The target is an antibiotic biosynthesis monooxygenase from Bacillota.

Target sequence: MIVVAVKYMVNEGFRNEVLEMAKEAVSETRKEKGNIEYTVYPSLENEQEIFVFEVWESMEHLQAHIKSPHMVKFAEARKPFVVEGSYKLSLYKSEPMSL

Starting minibinder sequence: NEEEEETEEEKERRRRLAARILLKMLRAFRRVLRSGDKEKLKKVLKFYRKVDEHYSETGDEKIDELLKEIVEFLMKKMKEALEKLEKEEQ

Predicted starting complex, target first:
Amino acid sequence: MIVVAVKYMVNEGFRNEVLEMAKEAVSETRKEKGNIEYTVYPSLENEQEIFVFEVWESMEHLQAHIKSPHMVKFAEARKPFVVEGSYKLSLYKSEPMSL
Amino acid sequence: NEEEEETEEEKERRRRLAARILLKMLRAFRRVLRSGDKEKLKKVLKFYRKVDEHYSETGDEKIDELLKEIVEFLMKKMKEALEKLEKEEQ
Repeated sequence: MIVVAVKYMVNEGFRNEVLEMAKEAVSETRKEKGNIEYTVYPSLENEQEIFVFEVWESMEHLQAHIKSPHMVKFAEARKPFVVEGSYKLSLYKSEPMSL
Repeated sequence: NEEEEETEEEKERRRRLAARILLKMLRAFRRVLRSGDKEKLKKVLKFYRKVDEHYSETGDEKIDELLKEIVEFLMKKMKEALEKLEKEEQ
């Protein structure tokens, strides 16, 4: 399984609008083959920061997701609001565990 | 609830979002104009140009064209205000 953590900052005062843009992308992403988790969070401590938590069955599914029309559309819509240089992506190869 | 194409409710939500962004842009412009700060006006105009580039995102071609026209009108007014500020300094 692939775990993805994404962080980026949004221009001051526009985070809620970017979160609104994200709703369609979240809905469409959760319909994608191989999507296990896709959730967007505002940061409690930083009013400009957005965090995205993703889980995918495979790298191939993640790569298809990145090219999807809804992700391309969302990336274009958010682009003017994203603070330059703030986008950070972390990938983790993982196995499911239980307590 | 439907796996069909985008619903009218989703389209309306995006249209309202676009209107809210436009209103925030107008308020920011008015605030910066009151400050008399030309450099801040130039930054706001640059930001609005970026928004204009992406304004067709509602998914309704006719509405996207209208919203783009509105943004272009606001940018024109900001350019006129900047020109007035430059003349007043003479």

All structures and outcomes described here are computed predictions, and none has been measured in an experiment.

The first variant changes the binder's E to D at position 3, R to F at position 14 and I to S at position 21, and it ranks lower than the starting design. Originally, R14 in the binder's first helix forms a salt bridge with target E24, while I21 rests against target E17 and F81. Binder E3 has no stable partner. The variant cannot be placed reliably on the target, perhaps because it gives up both a charge pair and a nonpolar contact.

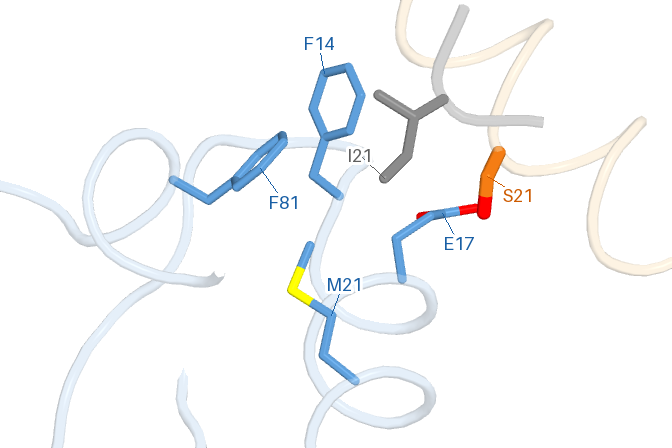
I to S at position 21, laid onto the earlier pose, with the old side chain in gray, the new one in orange and target F14, E17, M21 and F81 in blue. In every panel, a dashed line is a polar contact in that particular model; the discussion ignores those that don't recur across predictions.

Substituting E to G at position 3, R to W at position 20 and F to K at position 47 is predicted to weaken binding. In the starting design, binder R20 pairs with the acidic target E17, and F47 in the second helix lies against target F14 and F81. Tryptophan cannot form that salt bridge, and lysine brings a charge to an aromatic contact. Either could explain why no dependable pose emerges.

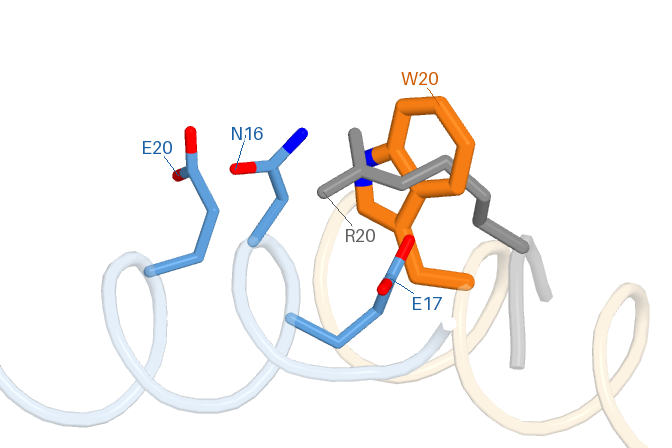
R to W at position 20, laid onto the earlier pose, with target N16, E17 and E20.

With E to F at position 2, M to P at position 25 and E to D at position 57, the design is predicted to bind worse. Binder M25 only grazes target F14, as binder E57 does target A77, and E2 makes no lasting contact. Even so, the variant's placement is uncertain. Proline lacks the backbone hydrogen that a helix relies on, so it may disturb the first helix.

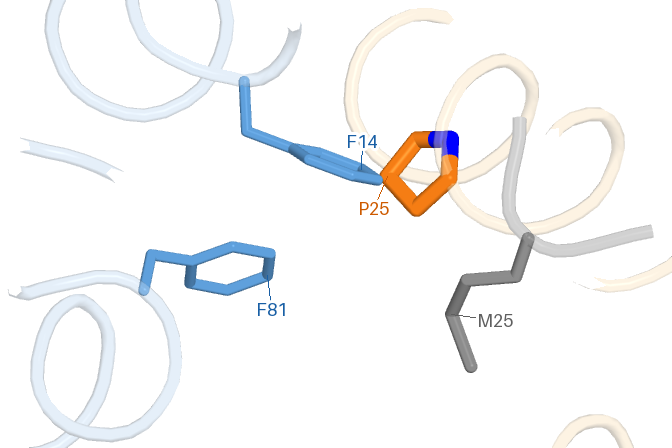
M to P at position 25, laid onto the earlier pose, with target F14 and F81.

Changing L to F at position 17 and M to R at position 25 is expected to hurt. Binder L17 originally sits against target E17 and E20. The variant adds bulk there and puts a charge near target F14. Both are plausible costs, but there is no trustworthy pose to tell them apart.

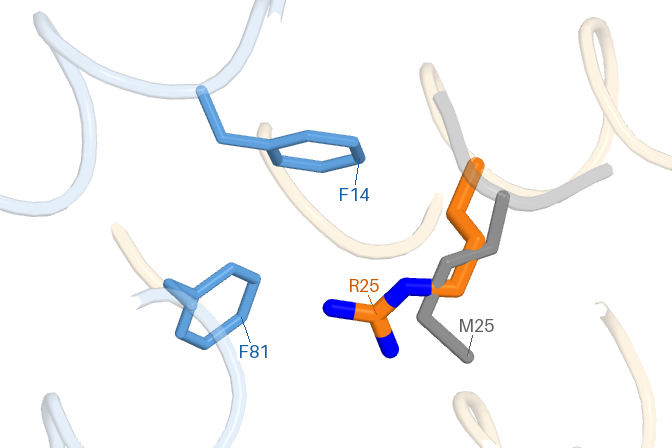
M to R at position 25, laid onto the earlier pose, with target F14 and F81.

A single substitution, A to R at position 28, is predicted to bind far better. The short alanine in the first helix has no steady contact, whereas arginine reaches out to hydrogen-bond with target N11 and the backbone of target E12. Binder I21 also gains contact with target F14. The long hydrogen-bond donor probably helps by engaging a target loop that alanine cannot reach. This variant becomes the best design so far.

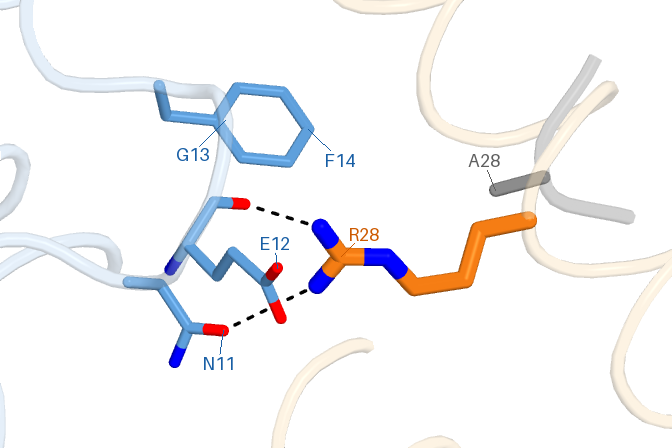
A to R at position 28, with target N11, E12, G13 and F14.

On that background, E to P at position 2 with R to E at position 14 ranks lower. Neither original residue has a stable target contact in the best design so far, and the proline gains none. Binder E14 forms a salt bridge with target K73 but also sits near the like charge of target E24. That repulsion may outweigh the new pairing, although the proline's effect is not separated out.

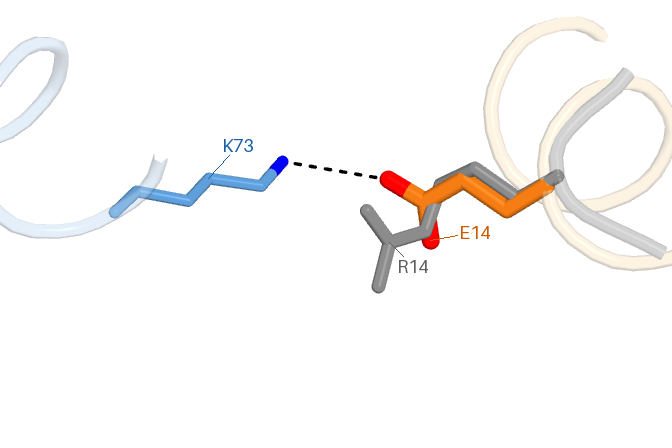
R to E at position 14, with target K73.

The variant with R to I at position 13 and L to F at position 17 is predicted to bind worse. Binder position 13 loses a faint contact with target E20. At position 17, phenylalanine meets the same target residues as leucine: E17, E20 and M21. The contacts do not clearly explain the drop, though the rigid ring may fit this surface less well.

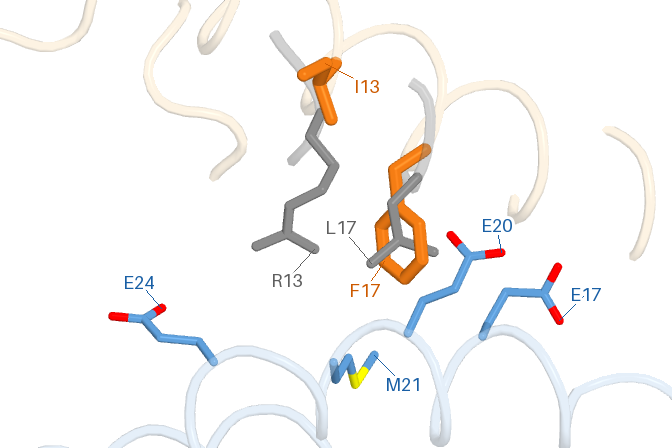
L to F at position 17 and R to I at position 13, with target E17, E20, M21 and E24.

On its own, R to K at position 13 leaves the ranking about the same. Lysine keeps the positive charge and loses the glancing contact with target E20, which therefore seems to matter little. The substitution is not carried forward.

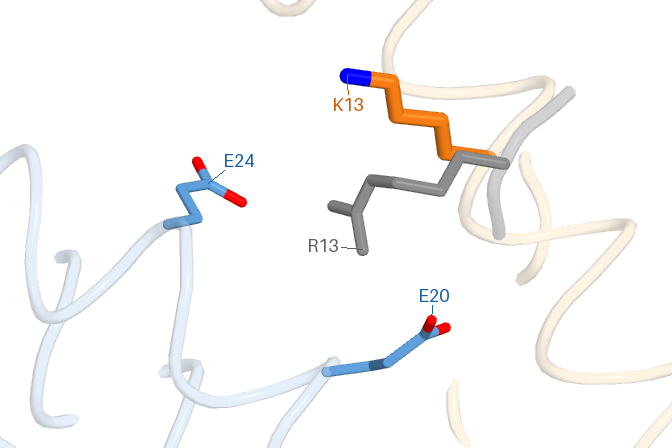
R to K at position 13, with target E20 and E24.

Combining I to F at position 21, K to H at position 46 and K to W at position 50 is predicted to weaken binding greatly. The binder adopts a different pose. Its position 21 leaves target F14, E17 and F81 for E20, and its position 50 trades target P80 and a salt bridge with E84 for E20 and M21. Where binder K46 only brushed target E84, H46 hydrogen-bonds to the backbone of target A77 and lies against P80 and F81. The larger rings may not fit the original arrangement, and the new contacts apparently do not compensate.

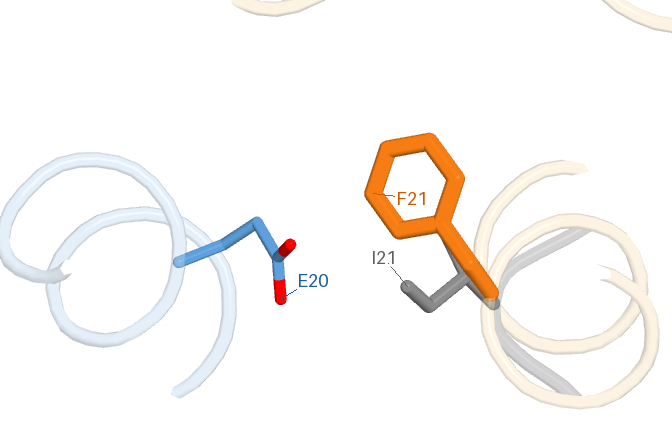
I to F at position 21, with the old binder laid onto the new pose and target E20 drawn.

Pairing R to K at position 13 with L to Y at position 17 ranks far lower. No reliable pose remains. Since the lysine alone makes little difference, suspicion falls on the tyrosine. Binder L17 nestles against target E17, E20 and M21, where a larger ring tipped with a hydroxyl may be hard to accommodate.

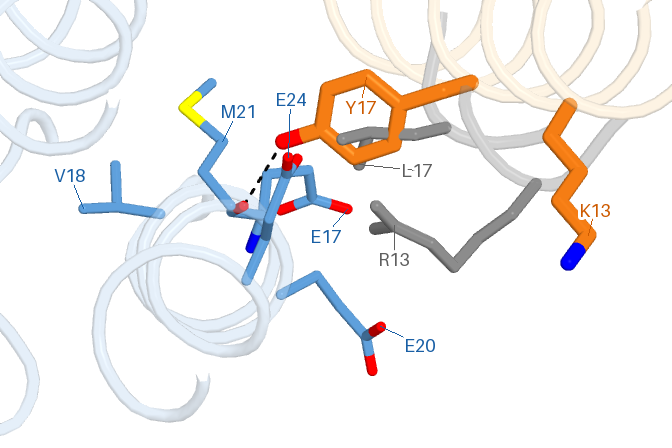
L to Y at position 17 and R to K at position 13, with target E17, V18, E20, M21 and E24.

Substituting R to N at position 20 and I to L at position 21 is expected to hurt substantially. The short, neutral asparagine loses the salt bridge with target E17 and hardly reaches that residue. Leucine keeps isoleucine's contacts with target F14, E17 and F81, and binder R28 gains contact with target F14. The missing salt bridge is the most visible explanation, but leucine's different branching could also contribute.

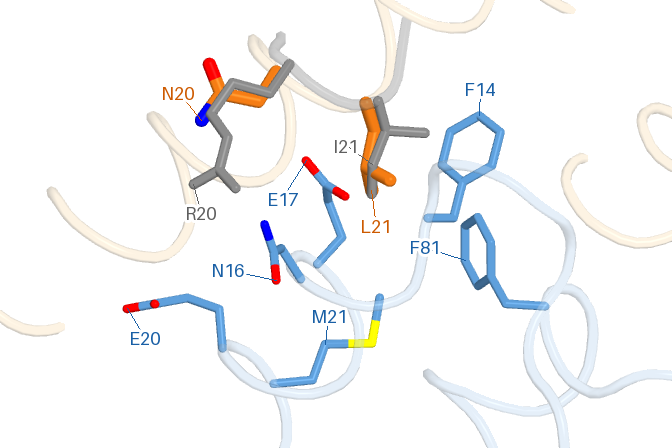
I to L at position 21 and R to N at position 20, with target F14, N16, E17, E20, M21 and F81.

With I to Y at position 21 and R to W at position 28, predicted binding is far worse. The variant has no well-defined placement. Tyrosine may crowd the spot that isoleucine fills beside target F14 and F81, and tryptophan is unlikely to reproduce arginine's hydrogen bonds to target N11 and E12.

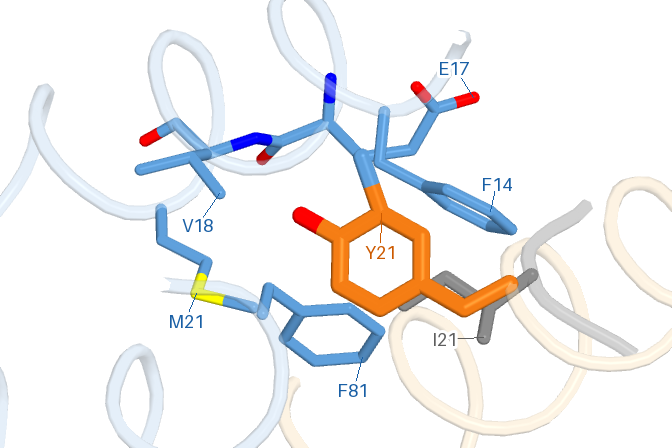
I to Y at position 21, with target F14, E17, V18, M21 and F81.

The variant carrying F to E at position 47 and M to V at position 75 ranks higher. Binder E47 keeps phenylalanine's contact with target N11 but not those with F14 and F81. Position 75, in the binder's third helix, has no stable target contact before or after. Elsewhere, binder K50 gains a hydrogen bond to the backbone of target V82, while binder I21 loses target F14 and binder R28 loses its hydrogen bonds to target N11 and E12. These mixed changes do not readily explain the gain, and neither substitution can be credited alone. Both join R28 in the best design so far.

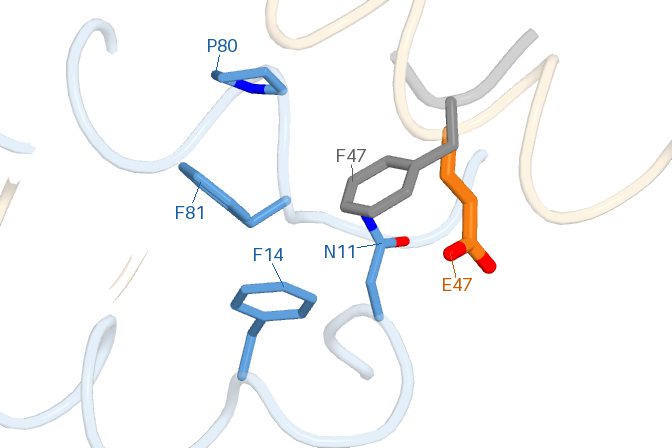
F to E at position 47, with target N11, F14, P80 and F81.

Changing E to V at position 6, L to Y at position 17 and K to F at position 50 is predicted to weaken binding sharply. The pose becomes uncertain. Binder E6 has no steady contact to lose, but tyrosine again replaces the leucine facing target M21. At position 50, a phenylalanine side chain cannot donate lysine's hydrogen bond to target V82, a possible further cost.

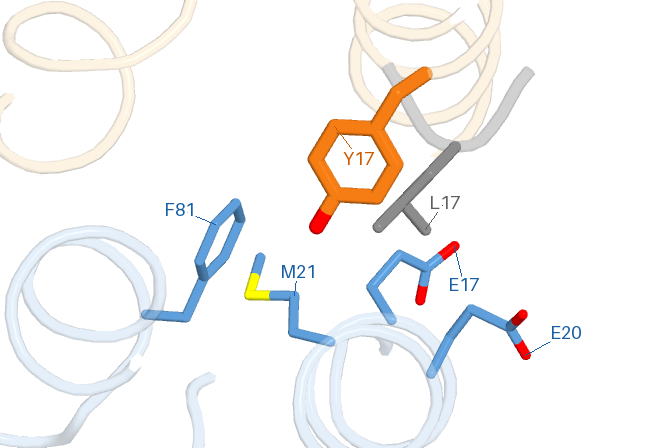
L to Y at position 17, with target E17, E20, M21 and F81.

Taken alone, E to F at position 3 leaves predicted binding essentially unchanged. This binder loop position makes no lasting contact with either side chain, which probably explains why it tolerates such different chemistry. The best design so far keeps E3.

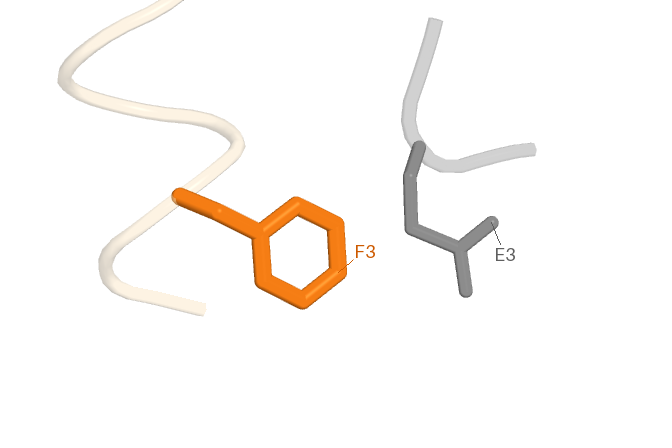
E to F at position 3, with the old binder laid onto the new pose and no target residue near enough to draw.

Together, I to H at position 21, K to R at position 24 and M to Q at position 25 rank far lower. In the best design so far, binder K24 hydrogen-bonds to the backbone of target G13, lies along F14 and forms a salt bridge with E17. Binder I21 contacts target E17 and F81, and binder M25 now rests on target F14. The variant cannot be positioned with confidence. More polar residues at 21 and 25 may suit the aromatic patch poorly, and arginine may not match lysine's fit despite sharing its charge.

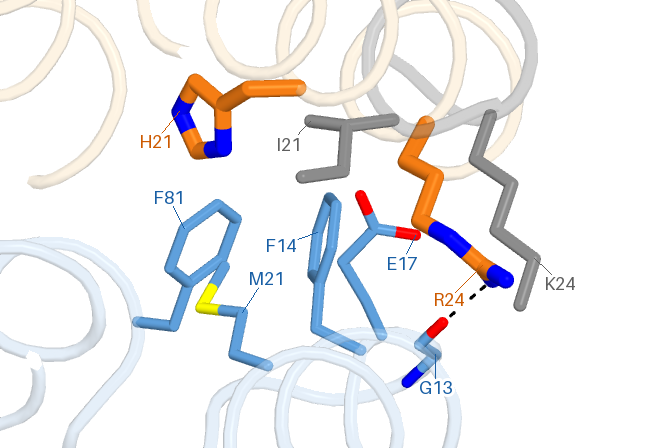
K to R at position 24 and I to H at position 21, with target G13, F14, E17, M21 and F81.

A variant with L to Y at position 17, M to T at position 25 and E to T at position 47 is predicted to bind far worse. Like the other variants with binder Y17, it yields no convincing pose, which adds to the case against that residue. The short threonines may also fail to reach target F14 and N11, the partners of binder M25 and E47.

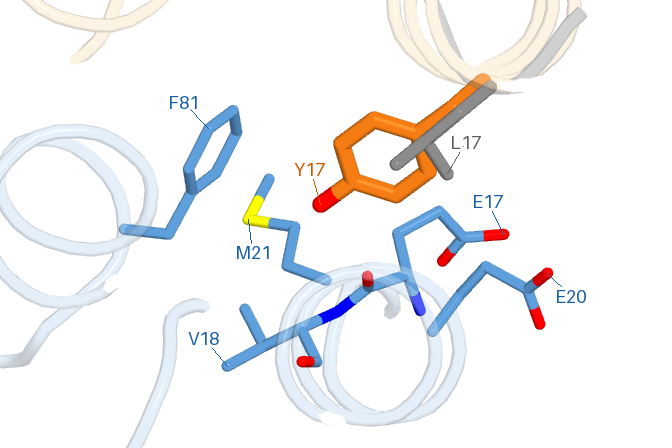
L to Y at position 17, laid onto the earlier pose, with target E17, V18, E20, M21 and F81.

Substituting E to P at position 2, K to R at position 50 and E to K at position 57 is predicted to strengthen binding. Binder R50, in the second helix, keeps lysine's contact with target P80 and its hydrogen bond to the V82 backbone. It adds hydrogen bonds to the backbones of target K79 and P80, and lies against target E84 in a salt bridge. Arginine's broad, charged tip can serve several oxygens at once, making it the likeliest source of the gain. The binder's loop positions 2 and 57 have no stable contacts before or after, though an indirect effect is possible. All three substitutions are carried forward.

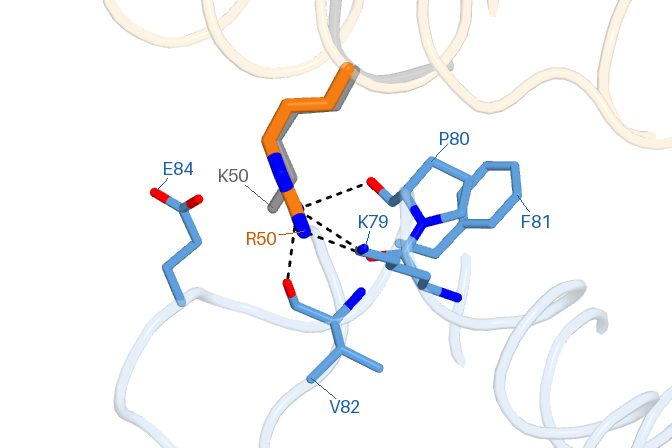
K to R at position 50, with target K79, P80, F81, V82 and E84.

With E to G at position 72, the design ranks about the same. Neither residue engages the target from this position in the third helix. Binder R14 is no longer close to the like charge of target K73, but that brings no evident benefit, and the substitution is not kept.

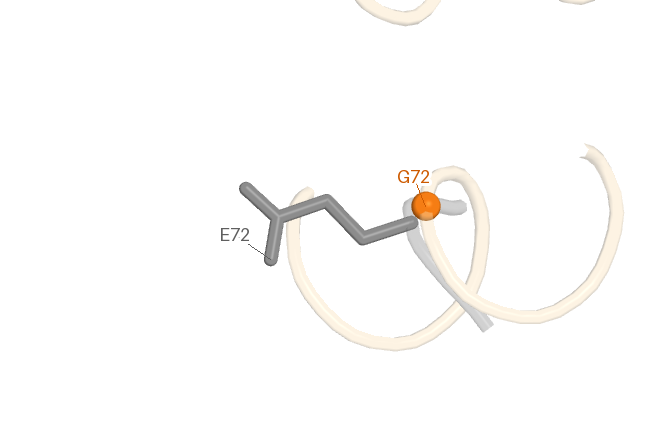
E to G at position 72, with no target residue near enough to draw.

The best design overall carries E to P at position 2, A to R at position 28, F to E at position 47, K to R at position 50, E to K at position 57 and M to V at position 75. It is predicted to bind far better than the starting design, and its interface is modelled with confidence.

Final sequence: NPEEEETEEEKERRRRLAARILLKMLRRFRRVLRSGDKEKLKKVLKEYRRVDEHYSKTGDEKIDELLKEIVEFLVKKMKEALEKLEKEEQ

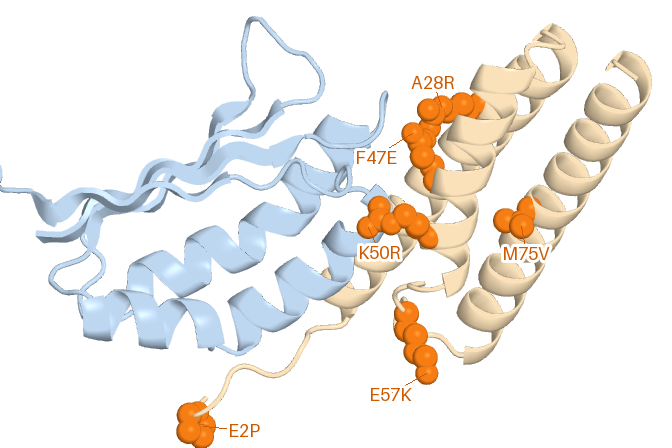
The whole final complex, with the target in pale blue, the binder in pale orange and the side chains that differ from the start as orange spheres.

Against this target, the predictions favor a first helix with nonpolar side chains of moderate size next to positive charges. Binder L17 fits against target E17, E20 and M21, binder I21 against target F14, E17 and F81, and binder M25 against target F14. Beside them, binder R20 pairs with target E17 and E20, while binder K24 pairs with target E17 and hydrogen-bonds to the G13 backbone. Arginine at binder position 28 gives the only large gain traced to a single substitution, although its hydrogen bonds do not persist in the final model.

On the second helix, the predictions favor long, basic side chains: binder R50 engages the backbone of target K79, P80 and V82, and both it and binder K46 pair with target E84. Binder V51 and the loop residue H54 pack around target P80. Position 47 need not be aromatic, since glutamate, introduced together with V75, is accepted beside target N11.

The predictions disfavor aromatic residues at binder position 17, especially tyrosine. Variants also rank lower when they replace I21 or M25, remove the charge of R20 or put a ring at position 50, though each of those changes comes with other substitutions. Single substitutions at binder positions 3, 13 and 72, which have little or no target contact, are expected to make little difference.